Side-chain edits in a minibinder against a FeoA-like protein

The target was the ferrous iron transporter FeoA-like domain-containing protein from Phycisphaerales.

Target sequence: MVATESQQVYTVGVIVTEPTRTKPIRLTQLAQGQSARLDSSSLPDIQTEELRAMGLGPECELRVCKMGEPCIIWLGSGAGGCRIALAKKLADHLHVRPC

Starting binder sequence: SPGLLIDIYMALQDKLEELGYIPSEKEVEEIVDEVLRKFREEKGVNLSRDFVRRFLRAIIKGDYKEMEKVIREFRKENPEASPRDHFPLHLN

Predicted structure:
């Protein structure tokens, strides 16, 4: 089994594969119910900072609750998260790594 | 209650997905009836029929101006429900 972005580390007589980082995809390419971590934003800096202030910043955990227009994204882990309604046109500029 | 607006949106969207096509006017009223009943029975909340119908129609059309207007009127009438409903449809 070989992943396209895997990095292999050798010890004597044993191959140890490090976890493969998934290729970033657009948030709108996630399936409903799928989890991911935010990788990057191609939105203007002001908009990127506004989303970050709501909790949608680098490496944040998210899950797609509803892939509608707008889509509903759950941010956080456990019971302390919140939900954000996000237009797909904004979500198209957010890249994520599926978990 | 917090998050009520998103709960209503998700309930409406679930009904549209179950149907699988653009509802007729009769089916719009049936969806509205079901959502009104659900929120009354499950959350003890009596929603306005006009609000739910307008929200549903805005969702069907993808009409963000109408959606924002309906949401603004909802928040005005339900100030306790708004703190956890983040709808950043546009950031400009």

All structures and binding outcomes described here were computed, and none was measured.

The first step made the binder edits G3N and P88V, which together were predicted to improve binding. Binder position 3, in a loop, kept its backbone hydrogen bond to target R83. In the binder's strand, P88 had rested on target M54, I84 and A85, whereas V88 met target L51, M54, L86 and L90 and formed backbone hydrogen bonds with target A85 and A87. Binder L91 lost contact with target L51. Valine has the amide hydrogen that proline lacks, so better strand pairing was a plausible cause, although neither edit was isolated. The variant became the working design.

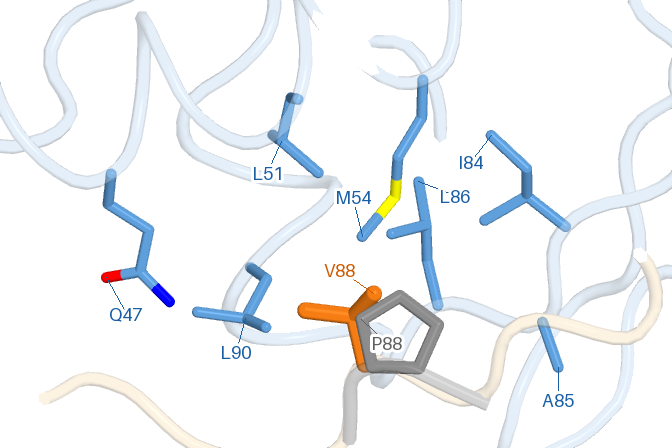
P88V, with the old side chain in gray, the new one in orange, and target residues including L51, M54, A85 and L86 in blue. Only one of the repeated predictions is pictured each time, with dashes for its possible hydrogen bonds; some don't hold up in repeat predictions, and the text doesn't count them.

When H86R and F87H were modeled, the complex was strongly destabilized, and both edits were discarded. Binder H86 had lain against target M54 and I84 and paired with the backbone of target A85, but arginine held no lasting contact. Binder H87 touched target M54 and A85, while its neighbor V88 lost its backbone bond to target A87 and its contacts with target L51 and L90. The strand appeared to have loosened.

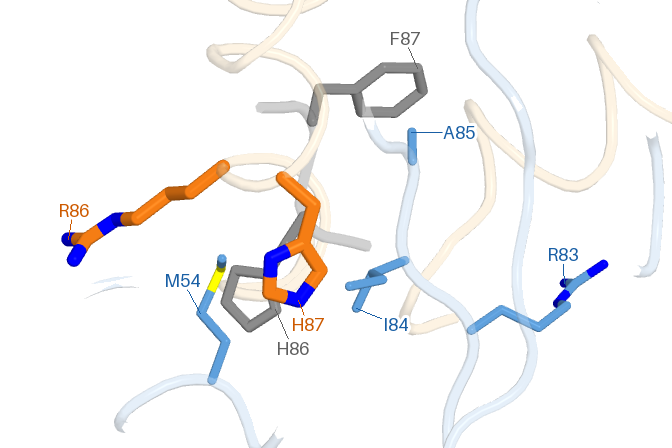
H86R and F87H with target M54, R83, I84 and A85.

F87V, applied alone, yielded a much looser predicted binder and was not kept. Both side chains lay against target A85, so the contacts did not explain the loss.

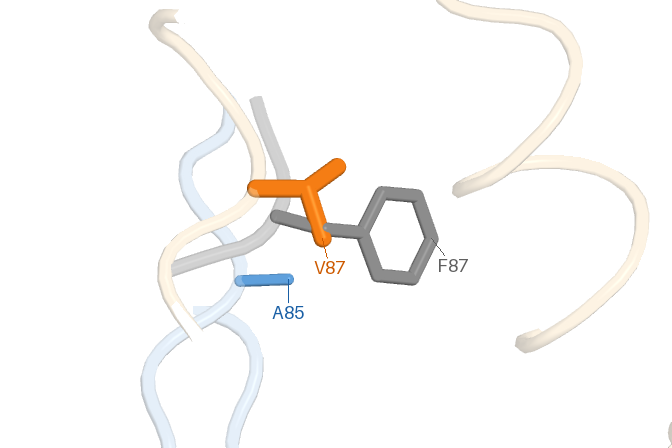
F87V with target A85.

When introduced into the binder's first helix, D7Q and M10L greatly impaired predicted binding and were rejected. The salt bridge from D7 to target R83 gave way to a glancing contact, and position 10 shifted from target I72 to target K66. Losing either the charge pair or the nonpolar contact could have been responsible.

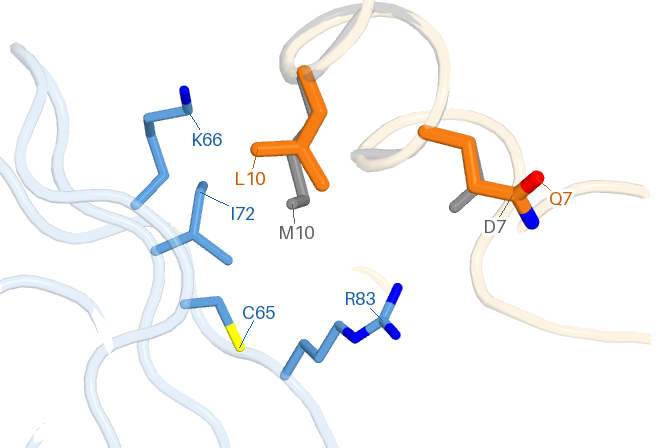
M10L and D7Q with target K66, I72 and R83.

The variant carrying E17D and F87Y was predicted to bind far less strongly than the working design, which was retained. The shorter acid still formed a salt bridge with target K66, and tyrosine still lay against target A85. These contacts offered no clear reason for the decline.

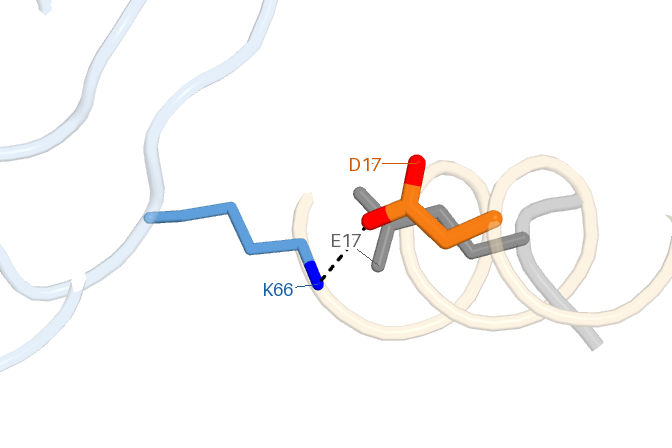
E17D with target K66.

If D7N and Y64R were made, the prediction indicated, binding would be compromised, so neither was adopted. Asparagine reduced the salt bridge with target R83 to a hydrogen bond. Y64, in the binder's fourth helix, had hydrogen-bonded to target E69 and covered target P70 and A87. Arginine gave up these contacts and lay beside target K89, where the like charges may have repelled each other.

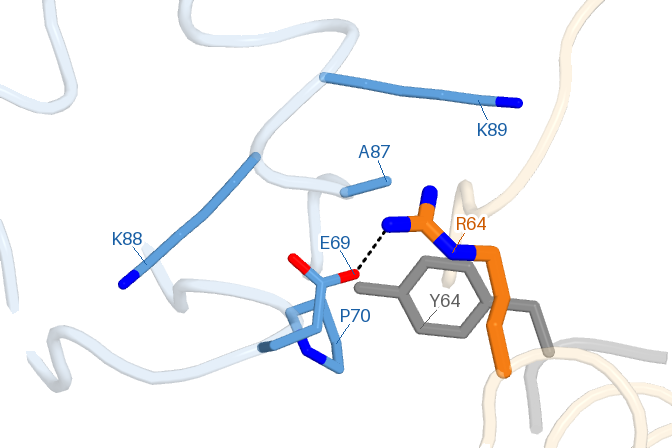
Y64R with target E69, P70, A87 and K89.

Modeling the strand edits D85L and F87L gave a greatly destabilized complex, and the pair was dropped. Binder L85 settled against target R83 and I84, but binder L87 only grazed target A85. Despite some new contacts elsewhere, binder D7 lost its salt bridge with target R83 and binder M10 left target I72, suggesting that the disturbance reached the first helix.

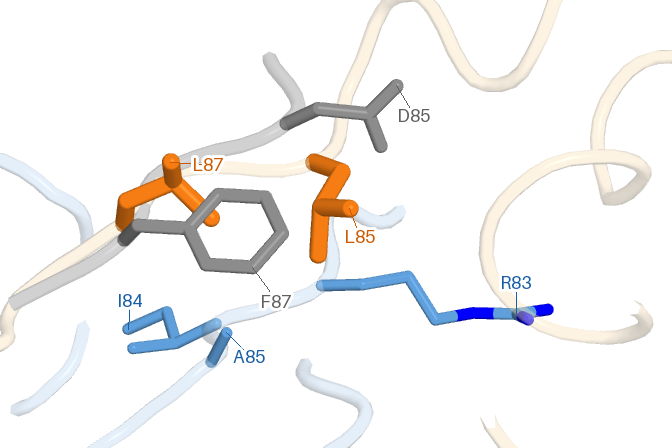
D85L and F87L with target R83, I84 and A85.

Applied together, D14A and R84M yielded a looser predicted binder and were set aside. Alanine removed a salt bridge between the first helix and target K66. Binder position 84, in the loop before the strand, only skimmed the target with either side chain, which made the lost charge pair the likelier cause.

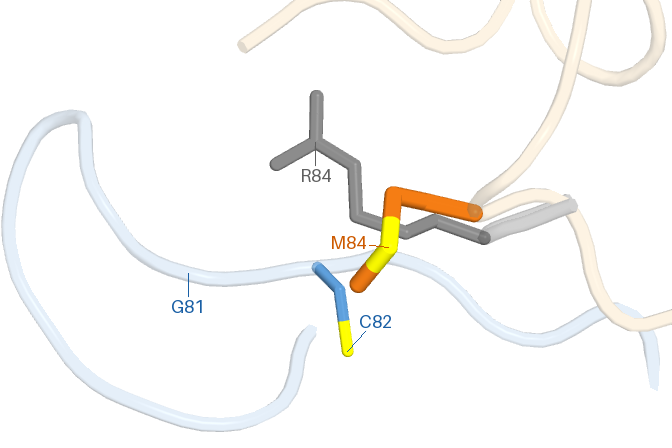
R84M with target G81 and C82.

Introducing D7Q and R84Q severely impaired computed binding, leaving the working design unchanged. Glutamine at binder position 7 again replaced the salt bridge to target R83 with a faint contact, while position 84 stayed marginal. Another large loss involving D7Q pointed to a need for the aspartate's charge, although the edit was never tested alone.

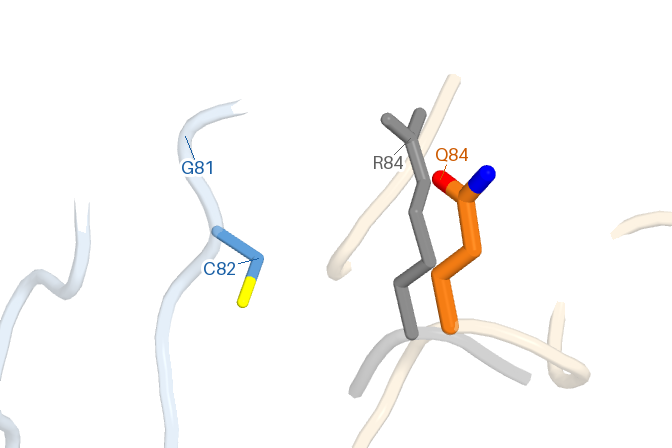
R84Q with target G81 and C82.

Binding was next assessed for the variant with M10E and E68M, which was predicted to bind less strongly and was not kept. Binder E10 stayed against target I72 and gained a salt bridge with target R83, while binder position 68 had no persistent target contact before or after. The new charge pair may not have repaid the cost of placing a carboxylate beside a nonpolar side chain.

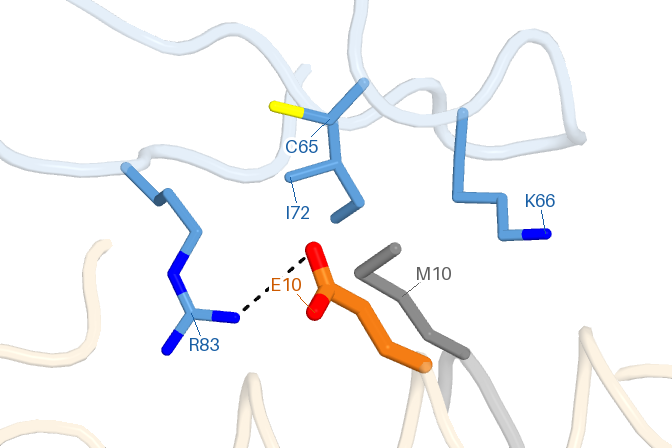
M10E with target C65, K66, I72 and R83.

With E17Y and H86N in place, binding was expected to be severely compromised, and both were rejected. Binder E17 had formed a salt bridge with target K66, and binder H86 had engaged target M54, I84 and A85. The variant could not be placed reliably on the target, so its contacts could not be interpreted.

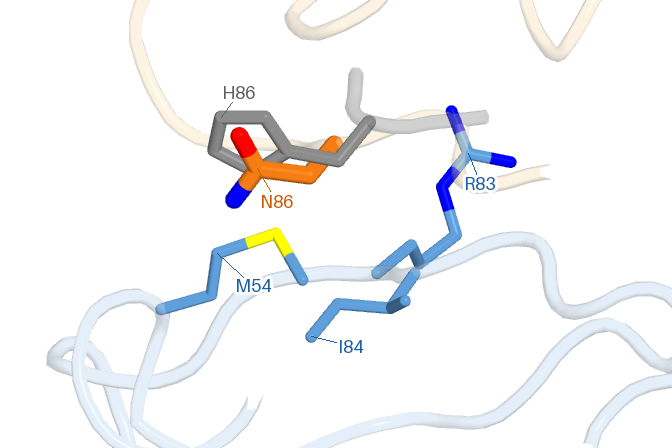
H86N with target M54, R83 and I84.

When Q13Y was modeled, the complex was stabilized. Glutamine at this site in the first helix had rested against target K66, and tyrosine kept that contact while extending to target G68. Glycine leaves its backbone exposed, and the broad aromatic ring probably covered this surface better. The edit entered the working design.

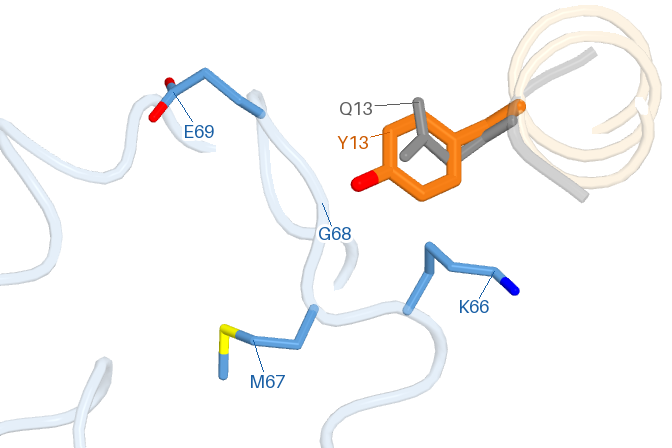
Q13Y with target K66, M67, G68 and E69.

D14E and N92D, applied to the updated design, yielded a looser predicted binder and were discarded. The longer acid at position 14 kept the salt bridge with target K66, and the binder's terminal residue still only brushed target Q47. Binder R84 lost a hydrogen bond to the backbone of target G80, which may have contributed, but the edited sites themselves explained little.

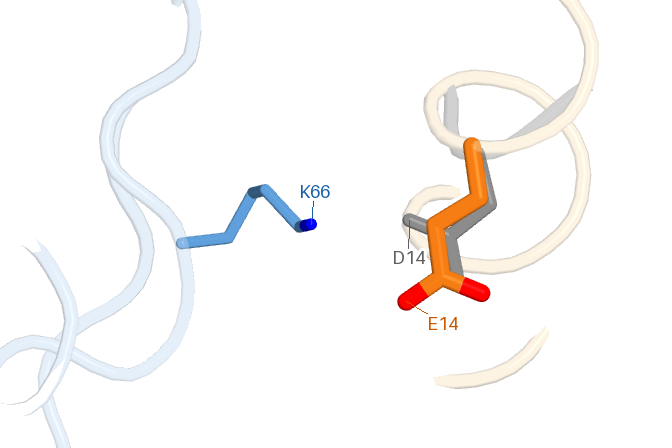
D14E with target K66.

When introduced together, M10Y and Y13L greatly impaired predicted binding and were not carried forward. Binder M10 had contacted target I72, and binder Y13 had covered target K66 and G68. No dependable binding arrangement emerged, so crowding at position 10 and loss of the ring at position 13 remained conjectures.

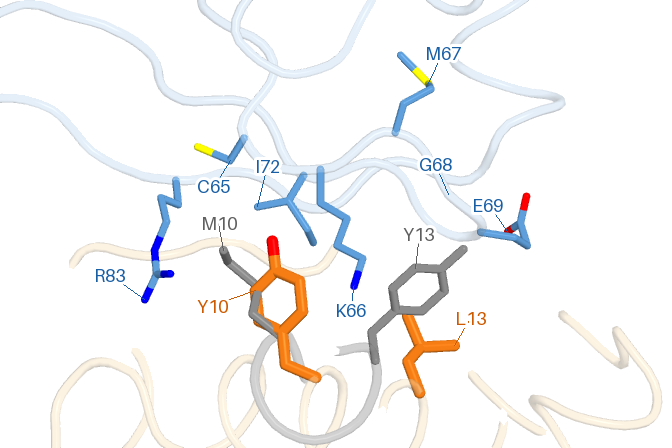
M10Y and Y13L with target K66, G68, I72 and R83.

The variant with E17Y alone was predicted to bind less strongly than the working design and was dropped. Tyrosine gave up the salt bridge with target K66 and found no stable contact in its place. This suggested that the glutamate mattered even with binder D14 available to pair with the same lysine.

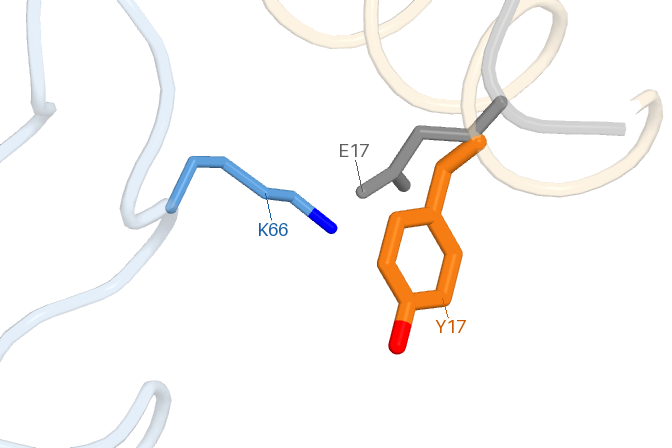
E17Y with target K66.

If H90R were made, binding would probably be compromised, according to the model, so histidine was retained. Binder H90, in the loop after the strand, had made a backbone hydrogen bond to target Q47. Arginine merely grazed target Q47 and L90, perhaps because the new side chain shifted the loop.

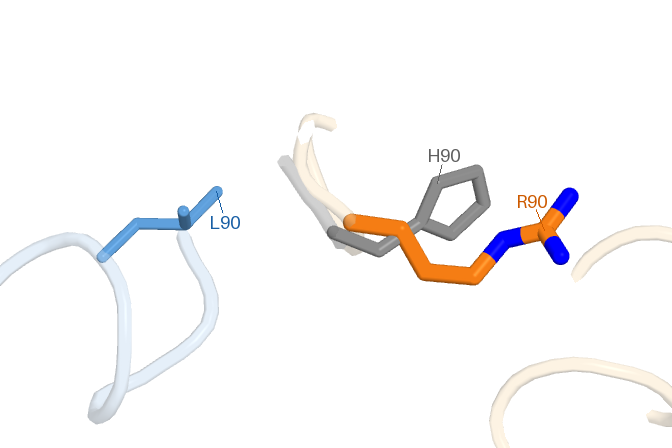
H90R with target L90.

When R84D and F87Y were modeled, the complex was strongly destabilized, and neither edit was kept. Aspartate lost the hydrogen bond to the backbone of target G80, while tyrosine touched target P70 as well as A85. Every replacement of binder F87 had accompanied a large loss, so the tyrosine was suspect despite its added contact.

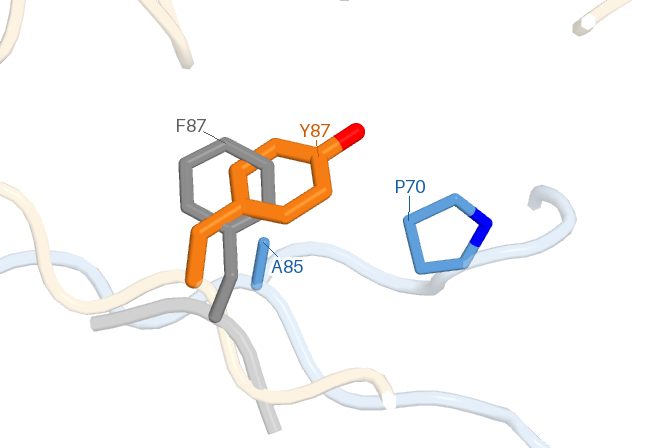
F87Y with target P70 and A85.

N3G and V88L, applied together, yielded a tighter predicted binder. Binder N3 had by then only a faint contact with target R83, and glycine restored the backbone hydrogen bond. Binder L88 preserved the strand pairing and the contacts with target L51, L86 and L90, while exchanging target M54 for Q47. Binder R84 and H86 also gained contact with target C82, and R84 paired with the backbone of target R83. The strand may thus have been better seated, though the credit could not be divided between the edits. Both entered the working design.

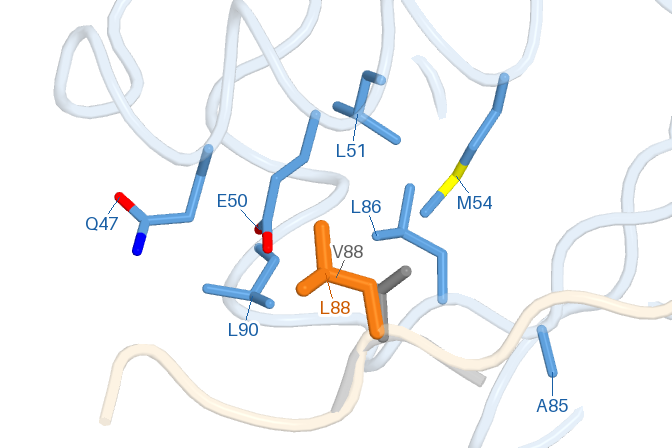
V88L with target Q47, L51, M54, L86 and L90.

When introduced into this design, R84H impaired predicted binding and was rejected. Arginine had lain along target G80 and C82 and paired with the backbone of target R83, whereas histidine scarcely reached the target. Binder D85 lost its salt bridge with target R83, and binder H86 lost its backbone bond to that residue and its contact with target C82. The arginine therefore seemed to steady the start of the strand.

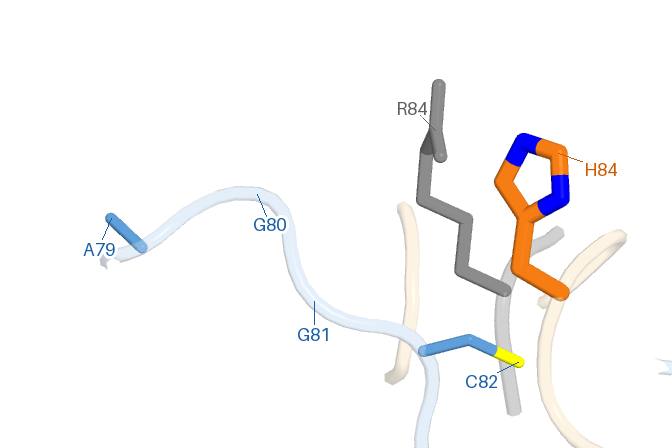
R84H with target A79, G80, G81 and C82.

The best design overall was the one produced by N3G and V88L. Since position 3 had returned to glycine, it differed from the start only by Q13Y and P88L. It was predicted to bind far better than the starting binder, and its interface was modeled with confidence.

Final binder sequence: SPGLLIDIYMALYDKLEELGYIPSEKEVEEIVDEVLRKFREEKGVNLSRDFVRRFLRAIIKGDYKEMEKVIREFRKENPEASPRDHFLLHLN

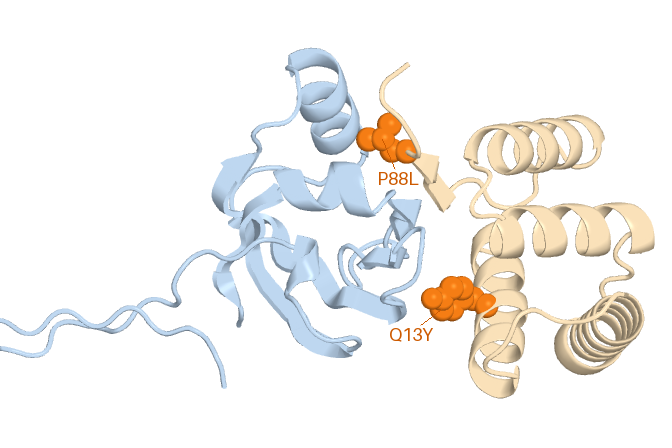
The final complex, with the target in pale blue, the binder in pale orange and the side chains that differ from the start as orange spheres.

The predictions favored a binder strand paired with the target backbone at R83, A85 and A87. Binder position 88 was best served by an aliphatic residue with a free backbone amide, leucine in the best design, facing target L51, L86 and L90. Around it, the models preferred the binder's R84, H86, F87 and H90, with single edits supporting all but H86. On the first helix they favored acids opposite the target's basic residues, with D7 facing target R83 and D14 and E17 facing target K66, along with methionine at position 10 against target I72 and tyrosine at position 13 over target K66 and G68. Binder Y64 added an aromatic contact at target E69 and P70. The evidence for binder positions 7, 10, 14 and 64 came only from paired edits and was less certain. The predictions argued against proline at position 88, neutralizing the helix acids, placing a positive charge near target K89, and replacing binder F87, even with a residue as similar as tyrosine.